Researcher: A tyrosine sits among the helices of this site, with a valine and several charged side chains nearby. It belongs to our target, a HEPN domain-containing protein from Cyanobacteriota.

The target sequence is: MEDYQAAHGQRDQDTGALHRGDRKIAAMHWGGCTIECLLKAMILAQIGNPQQRQWHTSQQPQPHGIERPGHDLQDALRKHQKLADRVNKFPEVRSWLSRVNDPGGHFIHLRYSADEPDSEAYKEWWTAYERLYRWLVKQTTQM

The starting nanobody is: DVQLVESGGGLVQPGGSLRLSCAASESSFGTFNLAWYRQGPGEQRELVAVIIRRGGAFYADSVKGRFTISRDNAKNMVYLLMSNLRPEDTAVYYCNRLFAEPWGQGTQVTVSS

The predicted pose of the binder on its target:
């Protein structure tokens, strides 16, 4: 059973280690996965009753579940209207999300890429990742 | 797997202070985002405070300015310092990794004159 409710912090640690080790492609890939895990945890947290915090999928139907989004961070955000509204208020947050979602192609496809980003593009990605991660965690106390 | 045990609850008068503690069993404690939640009588559990690994604390509006979350990674401890307590703060308080399960037994805080 997926435990991304607990995984997002560990994946952020992994992303940080990859960043410090100058593993740019891997960092951008895992950073996208980290935000995906965090968003999915936030989507489930909208459900006040913990016993009803379940995904609805064709293979595991749940009476009160939410349809599980794929890997696209913008699509995941659409499953959380309050958070989407907050993101849309702030151009800088929209920019961070866009850059993490697509750092030069969708982040999930980076697991098959050998194309190194230039150093300045990578620095901008890391700044966007760090700011987005902190901003999203802050939103958990505001909802 | 990480076990988190809450302590420090009790009966306190309005305006009083209390410090809650949370002890973790795992030595990699410093890698987690940690949170305090509370659940009042007949209410749903709500997130009260979060502290992230890279330094940063965030609070629900209902406790901002009165509660302080902190961590001591050397001792595998997270704390919640509660000041200027109100009857509305009466609840069972739980600590956990952000969004994680399962829950410990919590520690009861009762604010009553």
């Amino acid at each position: 059973m997926e435990d991304y409710q607990a995984a997002h912090g560990q994946r952020d640690q992994d992303t940080g280690a990859l960043h410090r080790g100058d593993r740019k492609i891997a960092a951008m890939h895992w950073g996208g996965c980290t935000i995906e895990c965090l968003l999915k945890a936030m989507i489930l947290a909208q459900i006040g009753n913990p016993q009803q915090r379940q995904w609805h999928t064709s293979q595991q139907p749940q009476p009160h579940g939410i349809e599980r989004p794929g890997h696209d961070l913008q699509d995941a955000l659409r499953k959380h209207q309050k958070l989407a509204d907050r993101v849309n208020k702030f151009p800088e947050v929209r920019s961070w999300l866009s850059r993490v979602n697509d750092p030069g192609g969708h982040f999930i496809h980076l697991r098959y890429s050998a194309d190194e980003p230039d150093s300045e593009a990578y620095k901008e990605w890391w700044t966007a990742y760090e700011r987005l991660y902190r901003w999203l965690v802050k939103q958990t106390t505001q909802m | 797997d990480v076990q988190l045990v809450e302590s420090g609850g009790g009966l306190v008068q309005p305006g009083g202070s209390l410090r809650l503690s949370c002890a973790a069993s795992e030595s990699s404690f410093g890698t987690f985002n940690l949170a305090w939640y509370r659940q009042g009588p007949g209410e749903q559990r709500e997130l009260v405070a979060v502290i992230i690994r890279r330094g940063g604390a965030f609070y629900a509006d209902s406790v901002k300015g009165r509660f302080t979350i902190s961590r001591d990674n050397a001792k595998n401890m997270v704390y919640l310092l509660m000041s200027n307590l109100r009857p509305e703060d009466t609840a069972v308080y739980y600590c956990n990794r952000l969004f994680a399960e399962p829950w410990g037994q919590g520690t009861q805080v009762t604010v009553s004159s």

Modeller: Every structure and every effect on binding here is computed, not measured. Numbering runs sequentially along each chain, without an antibody scheme. That tyrosine is target Tyr133, which hydrogen-bonds to binder Asn33 in CDR1.

Researcher: How does N33H compare with the starting design?

Modeller: It probably underperforms. Histidine keeps the hydrogen bond and adds packing against target Tyr133, but binder Leu98 loses its backbone hydrogen bond to target His8. The larger ring may disturb its surroundings. The start remains the working design.

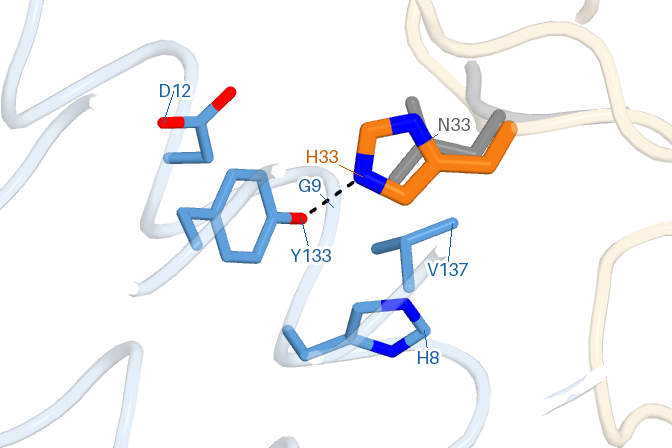
N33H near target His8 and Tyr133, with the old side chain gray, the new one orange and target residues blue. In every panel, a dashed line is a polar contact in that particular model; the text counts only contacts that most of the models share.

Researcher: If we make V50L in CDR2, do we lose affinity?

Modeller: Yes, predicted affinity falls. Either side chain rests on target Val137, but with leucine, other binder residues lose contacts with target His8, Leu38 and Thr140. The extra bulk may shift the fit, so valine stays.

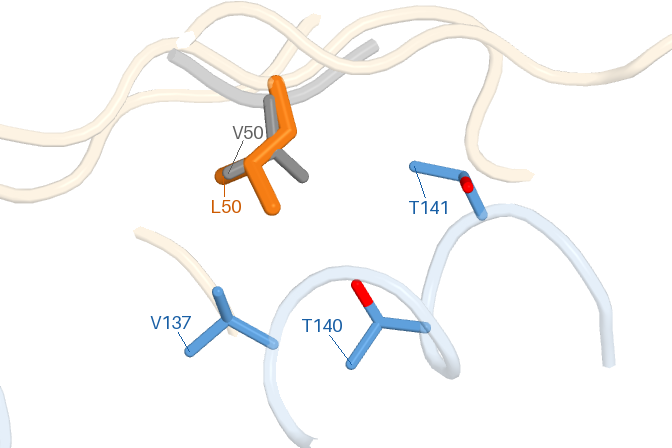
V50L beside target Val137, Thr140 and Thr141.

Researcher: Does R53Q in CDR2 undermine what the working design does well?

Modeller: No, it is predicted to build on it. Glutamine still lies against target Gln13 and removes a positive charge close to target Arg20, plausibly easing repulsion. Binder Asn33 also gains a hydrogen bond to target His8, and binder Glu101 a salt bridge to the target's own Arg53. The change is kept.

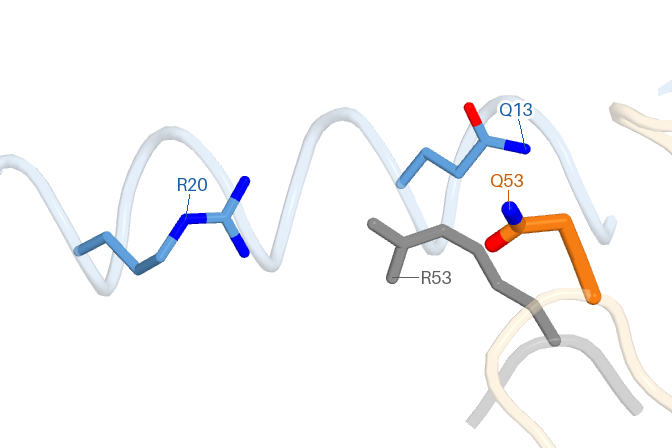
R53Q with target Gln13 and Arg20.

Researcher: How does F32Y in CDR1 compare?

Modeller: It probably matches the working design. Both rings lean on target Gln10, and the added hydroxyl finds no partner. The change is not adopted.

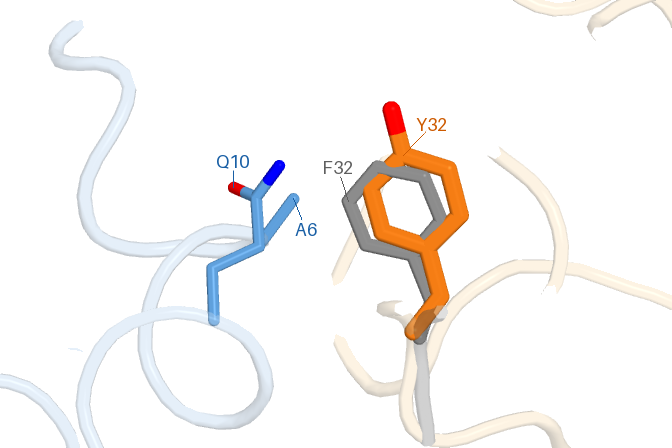
F32Y beside target Ala6 and Gln10.

Researcher: Does F99S in CDR3 cost affinity?

Modeller: Yes, predicted affinity falls sharply. Phenylalanine covers target Ala41, Met42 and Ala45 and reaches Gln5, His8 and Thr140. Small, polar serine holds no lasting contact, presumably leaving that hydrophobic patch bare. Phenylalanine stays.

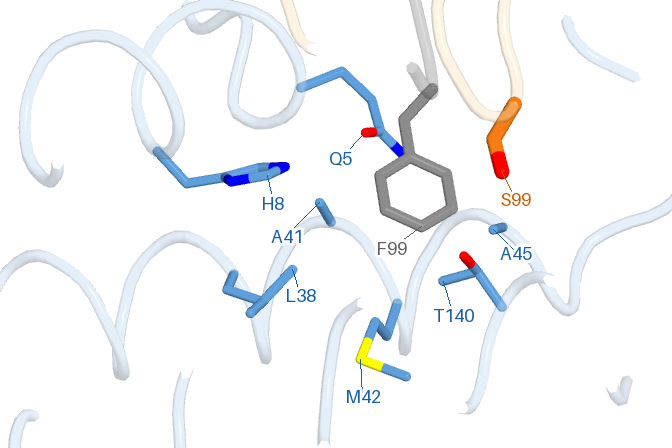
F99S among target Gln5, His8, Ala41, Met42, Ala45 and Thr140.

Researcher: Do N33L and the reversal Q53R undermine the working design?

Modeller: No, they are predicted to improve it, and both carry forward. Leucine trades hydrogen bonds to target His8 and Tyr133 for packing across Gln5, His8 and Val137, plus a backbone hydrogen bond to Gln5. The restored arginine meets target Gln13, now without Arg20 close by. A nonpolar side chain seems to suit binder position 33, though this trial cannot separate the changes.

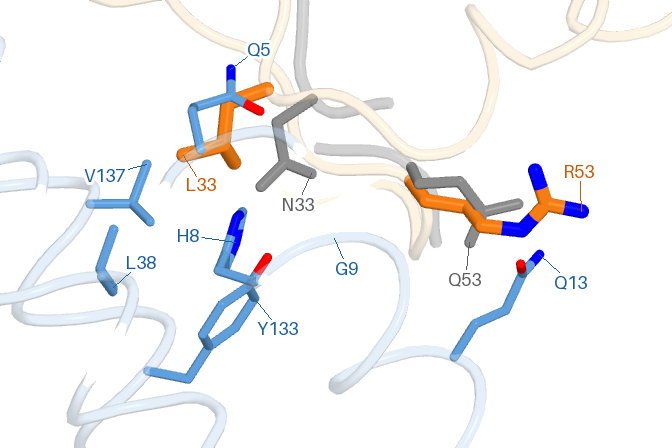
N33L and Q53R with target Gln5, His8, Gln13, Tyr133 and Val137.

Researcher: What is the effect of R54P with F58Y, both in CDR2?

Modeller: The pair probably underperforms by a wide margin and is dropped. Proline gives up binder Arg54's salt bridges to target Asp12 and Glu130, while tyrosine keeps phenylalanine's contacts with target Arg134, Val137 and Lys138. Binder Arg53 takes over the bridges, apparently without making up the loss. Proline may also strain the loop.

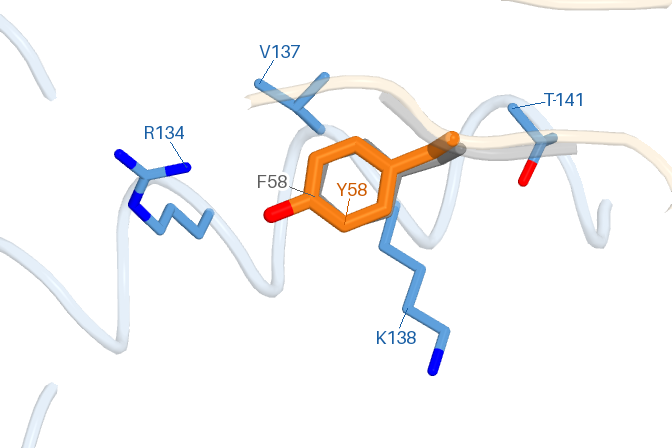
F58Y against target Arg134, Val137 and Lys138.

Researcher: If we make F32Y with the CDR2 changes I52T and G56D, do we lose affinity?

Modeller: No, we are predicted to gain it, and all three are kept. Where glycine only grazed target Arg134, aspartate settles against it in a salt bridge. Threonine retains target Tyr133 and Val137 but releases Arg134, and tyrosine meets target Ala6 as phenylalanine did. Binder Arg53 also gains a bridge to target Asp12. Better charge pairing is a plausible reason, but no change is isolated here.

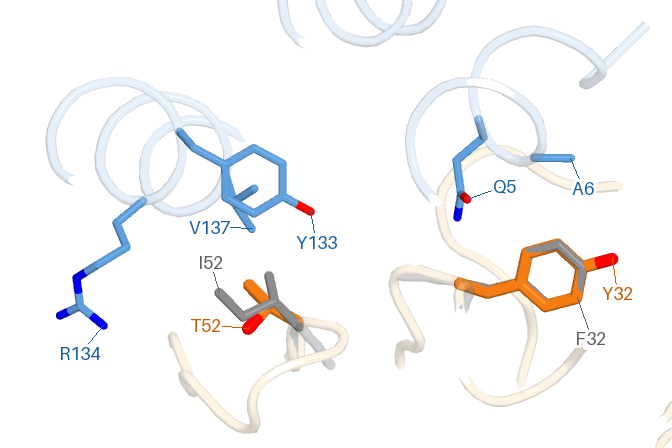
I52T and F32Y with target Ala6, Tyr133, Arg134 and Val137.

Researcher: Do T52R and Y59F in CDR2 undermine that design?

Modeller: Yes, severely in the prediction, so neither stays. Arginine bridges to target Asp12 and Glu130, but leaves Val137 and approaches the positive Arg134. Binder position 59 loses its backbone hydrogen bond to target Thr141, and binder Leu33 lets go of target Gln5. New salt bridges apparently cannot offset the wider disruption.

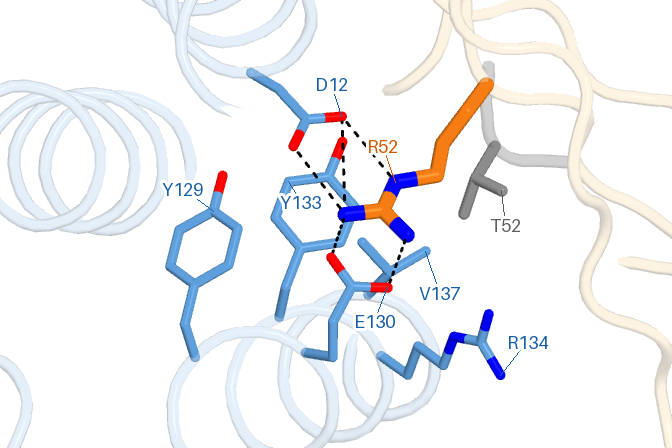
T52R among target Asp12, Glu130, Tyr133, Arg134 and Val137.

Researcher: How do S28M, D56P and R97Q, one in each CDR, fare?

Modeller: They probably fall far below the working design and are discarded. Proline still touches target Arg134 but cannot pair with its charge, and binder Arg54 loses its bridge to target Glu130. Binder Ser28 and Arg97 only skim the target to begin with, so the lost bridges are the likelier explanation.

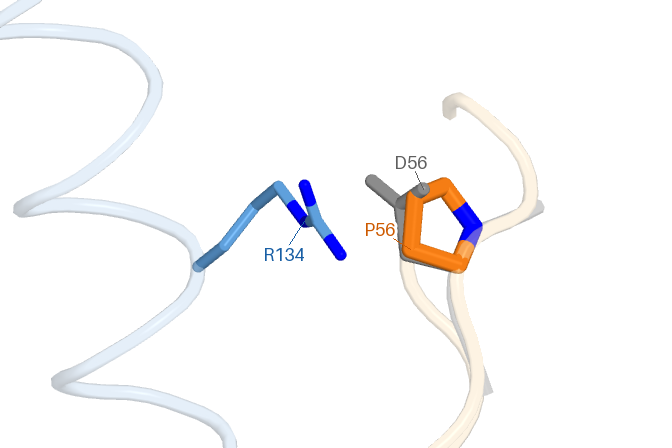
D56P beside target Arg134.

Researcher: Do we lose affinity with T31N in CDR1, plus T52S and F99L?

Modeller: Yes, modelled affinity falls. Asparagine gains a hydrogen bond to target Gln10, but serine loses target Val137, and leucine keeps only Ala45 of the target patch under phenylalanine. Reduced nonpolar packing may outweigh the polar gains. The working design stands.

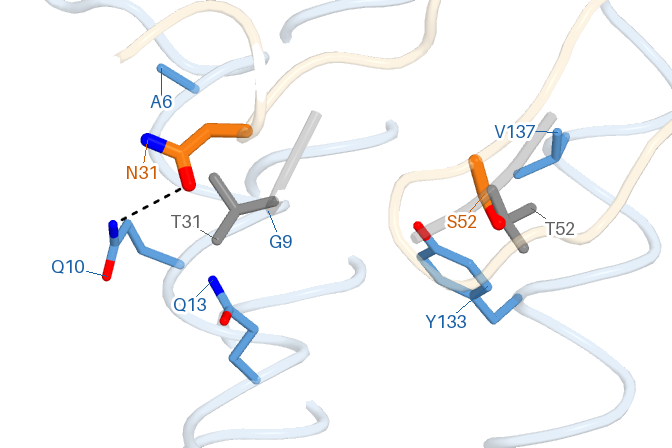
T31N and T52S with target Ala6, Gly9, Gln10, Tyr133 and Val137.

Researcher: Do T31P, R53S and the CDR3 change E101G set it back?

Modeller: No, the variant is predicted to keep pace, though it is not adopted. Proline spreads over target Ala6, Gly9 and Gln10, serine forfeits the bridge to target Asp12, and glycine leaves target Pro50. Either these contacts matter little or the gains and losses cancel.

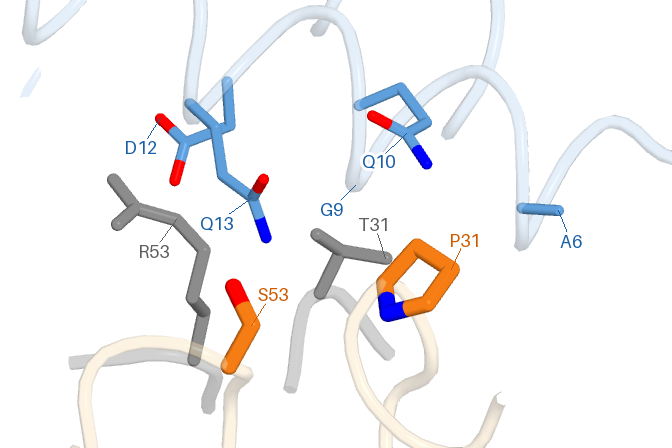
T31P and R53S along target Ala6, Gly9, Gln10, Asp12 and Gln13.

Researcher: How do F58Y, R97K and F99L compare?

Modeller: They probably underperform and are left behind. Tyrosine loses target Arg134, while lysine, like arginine, only brushes target Gln5. Leucine holds target Ala41, Met42 and Ala45 this time but misses Thr140. Both trials containing F99L suggest a preference for the larger ring, without isolating it.

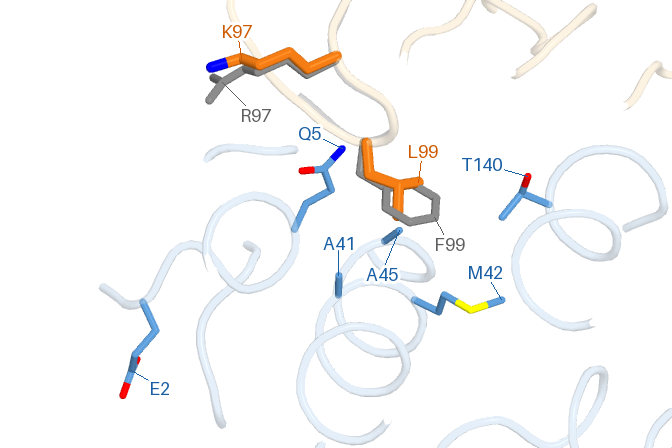
F99L and R97K with target Gln5, Ala41, Met42, Ala45 and Thr140.

Researcher: If we make L33Q alone, do we lose affinity?

Modeller: Yes, predicted affinity drops steeply. Glutamine hydrogen-bonds to target Tyr133 and keeps His8, but abandons Gln5 and Val137. Asparagine and histidine also bonded to that tyrosine, so this spot seems to reward leucine's nonpolar fit over that bond. Leucine stays.

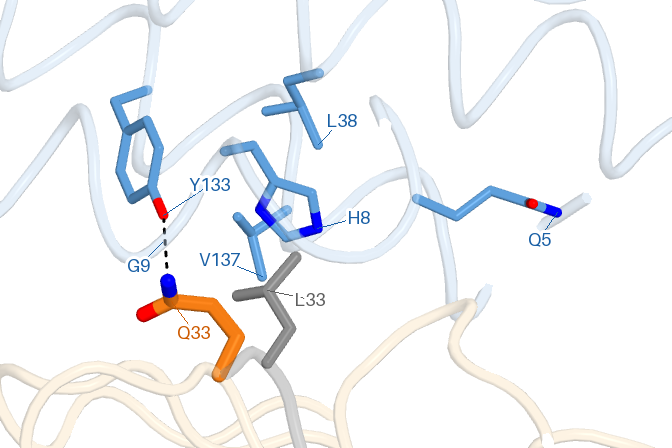
L33Q among target Gln5, His8, Tyr133 and Val137.

Researcher: Does Y59V undermine the working design?

Modeller: No, it is expected to keep pace. The backbone hydrogen bond to target Thr141 fades to a glancing touch, which suggests that it is dispensable. The working design keeps tyrosine.

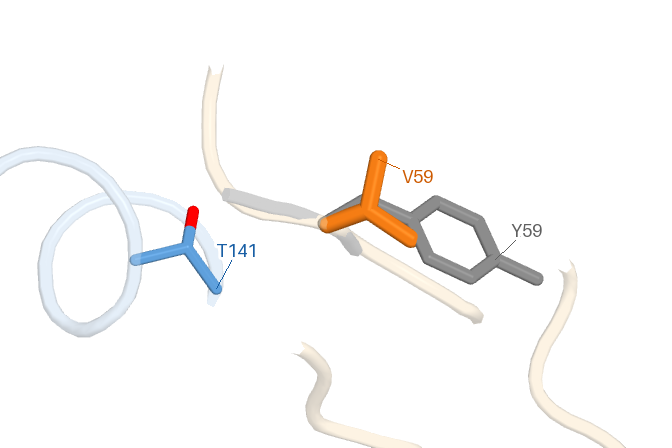
Y59V beside target Thr141.

Researcher: How does Y59S fare with R97N and L98Q in CDR3?

Modeller: The set probably underperforms heavily and is dropped. Serine loses the bond to target Thr141, as valine did, and asparagine remains marginal. Glutamine replaces leucine's packing on target Thr140 with a hydrogen bond and loses the backbone bond to target Gln5. That points toward L98Q, although the others may contribute.

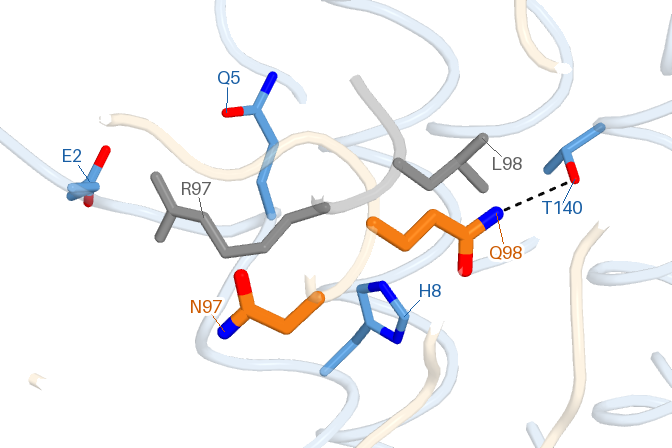
L98Q and R97N with target Gln5, His8 and Thr140.

Researcher: Does R53L cost affinity?

Modeller: No, predicted affinity is about the same. Leucine loses the bridge to target Asp12 but lies against Gly9 and Gln13, which may compensate. Arginine stays.

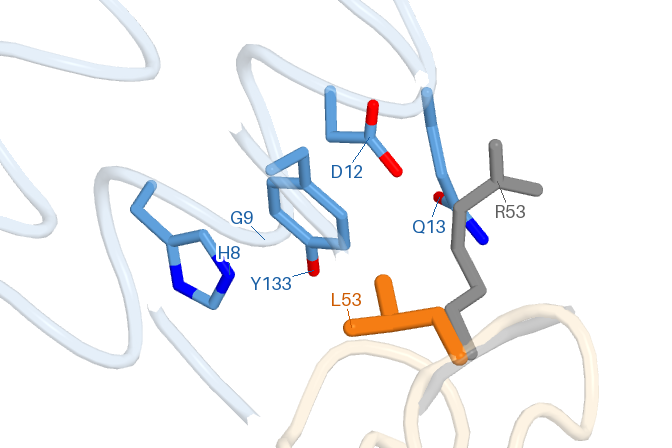
R53L near target Gly9, Asp12 and Gln13.

Researcher: Which design comes out best overall?

Modeller: The one carrying F32Y, N33L, I52T and G56D. It is predicted to be far better than the start, with a confidently modelled interface.

Its sequence is: DVQLVESGGGLVQPGGSLRLSCAASESSFGTYLLAWYRQGPGEQRELVAVITRRGDAFYADSVKGRFTISRDNAKNMVYLLMSNLRPEDTAVYYCNRLFAEPWGQGTQVTVSS

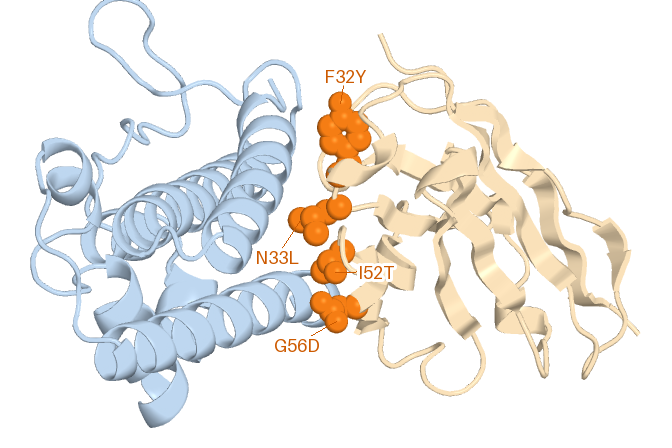
The final complex, with the target pale blue, the binder pale orange and side chains that differ from the start as orange spheres.

Researcher: What does this target want from a binder?

Modeller: The predictions favor a nonpolar center bordered by matched charges. The clearest cases are binder Phe99, a large ring over target Ala41, Met42 and Ala45, and binder Leu33, against target Gln5, His8 and Val137. Binder position 50 does better with valine than leucine.

Combined changes suggest keeping binder Leu98 on target Thr140 and a compact side chain such as binder Thr52 on target Val137. They also favor positive binder Arg54 facing target Asp12 and Glu130, and negative binder Asp56 facing target Arg134. Binder positions 32, 53 and 59 tolerate some variation.

The predictions argue against serine at binder position 99 and glutamine at 33. With less certainty, they also disfavor glutamine at 98, arginine at 52, and proline in place of the charges at 54 or 56.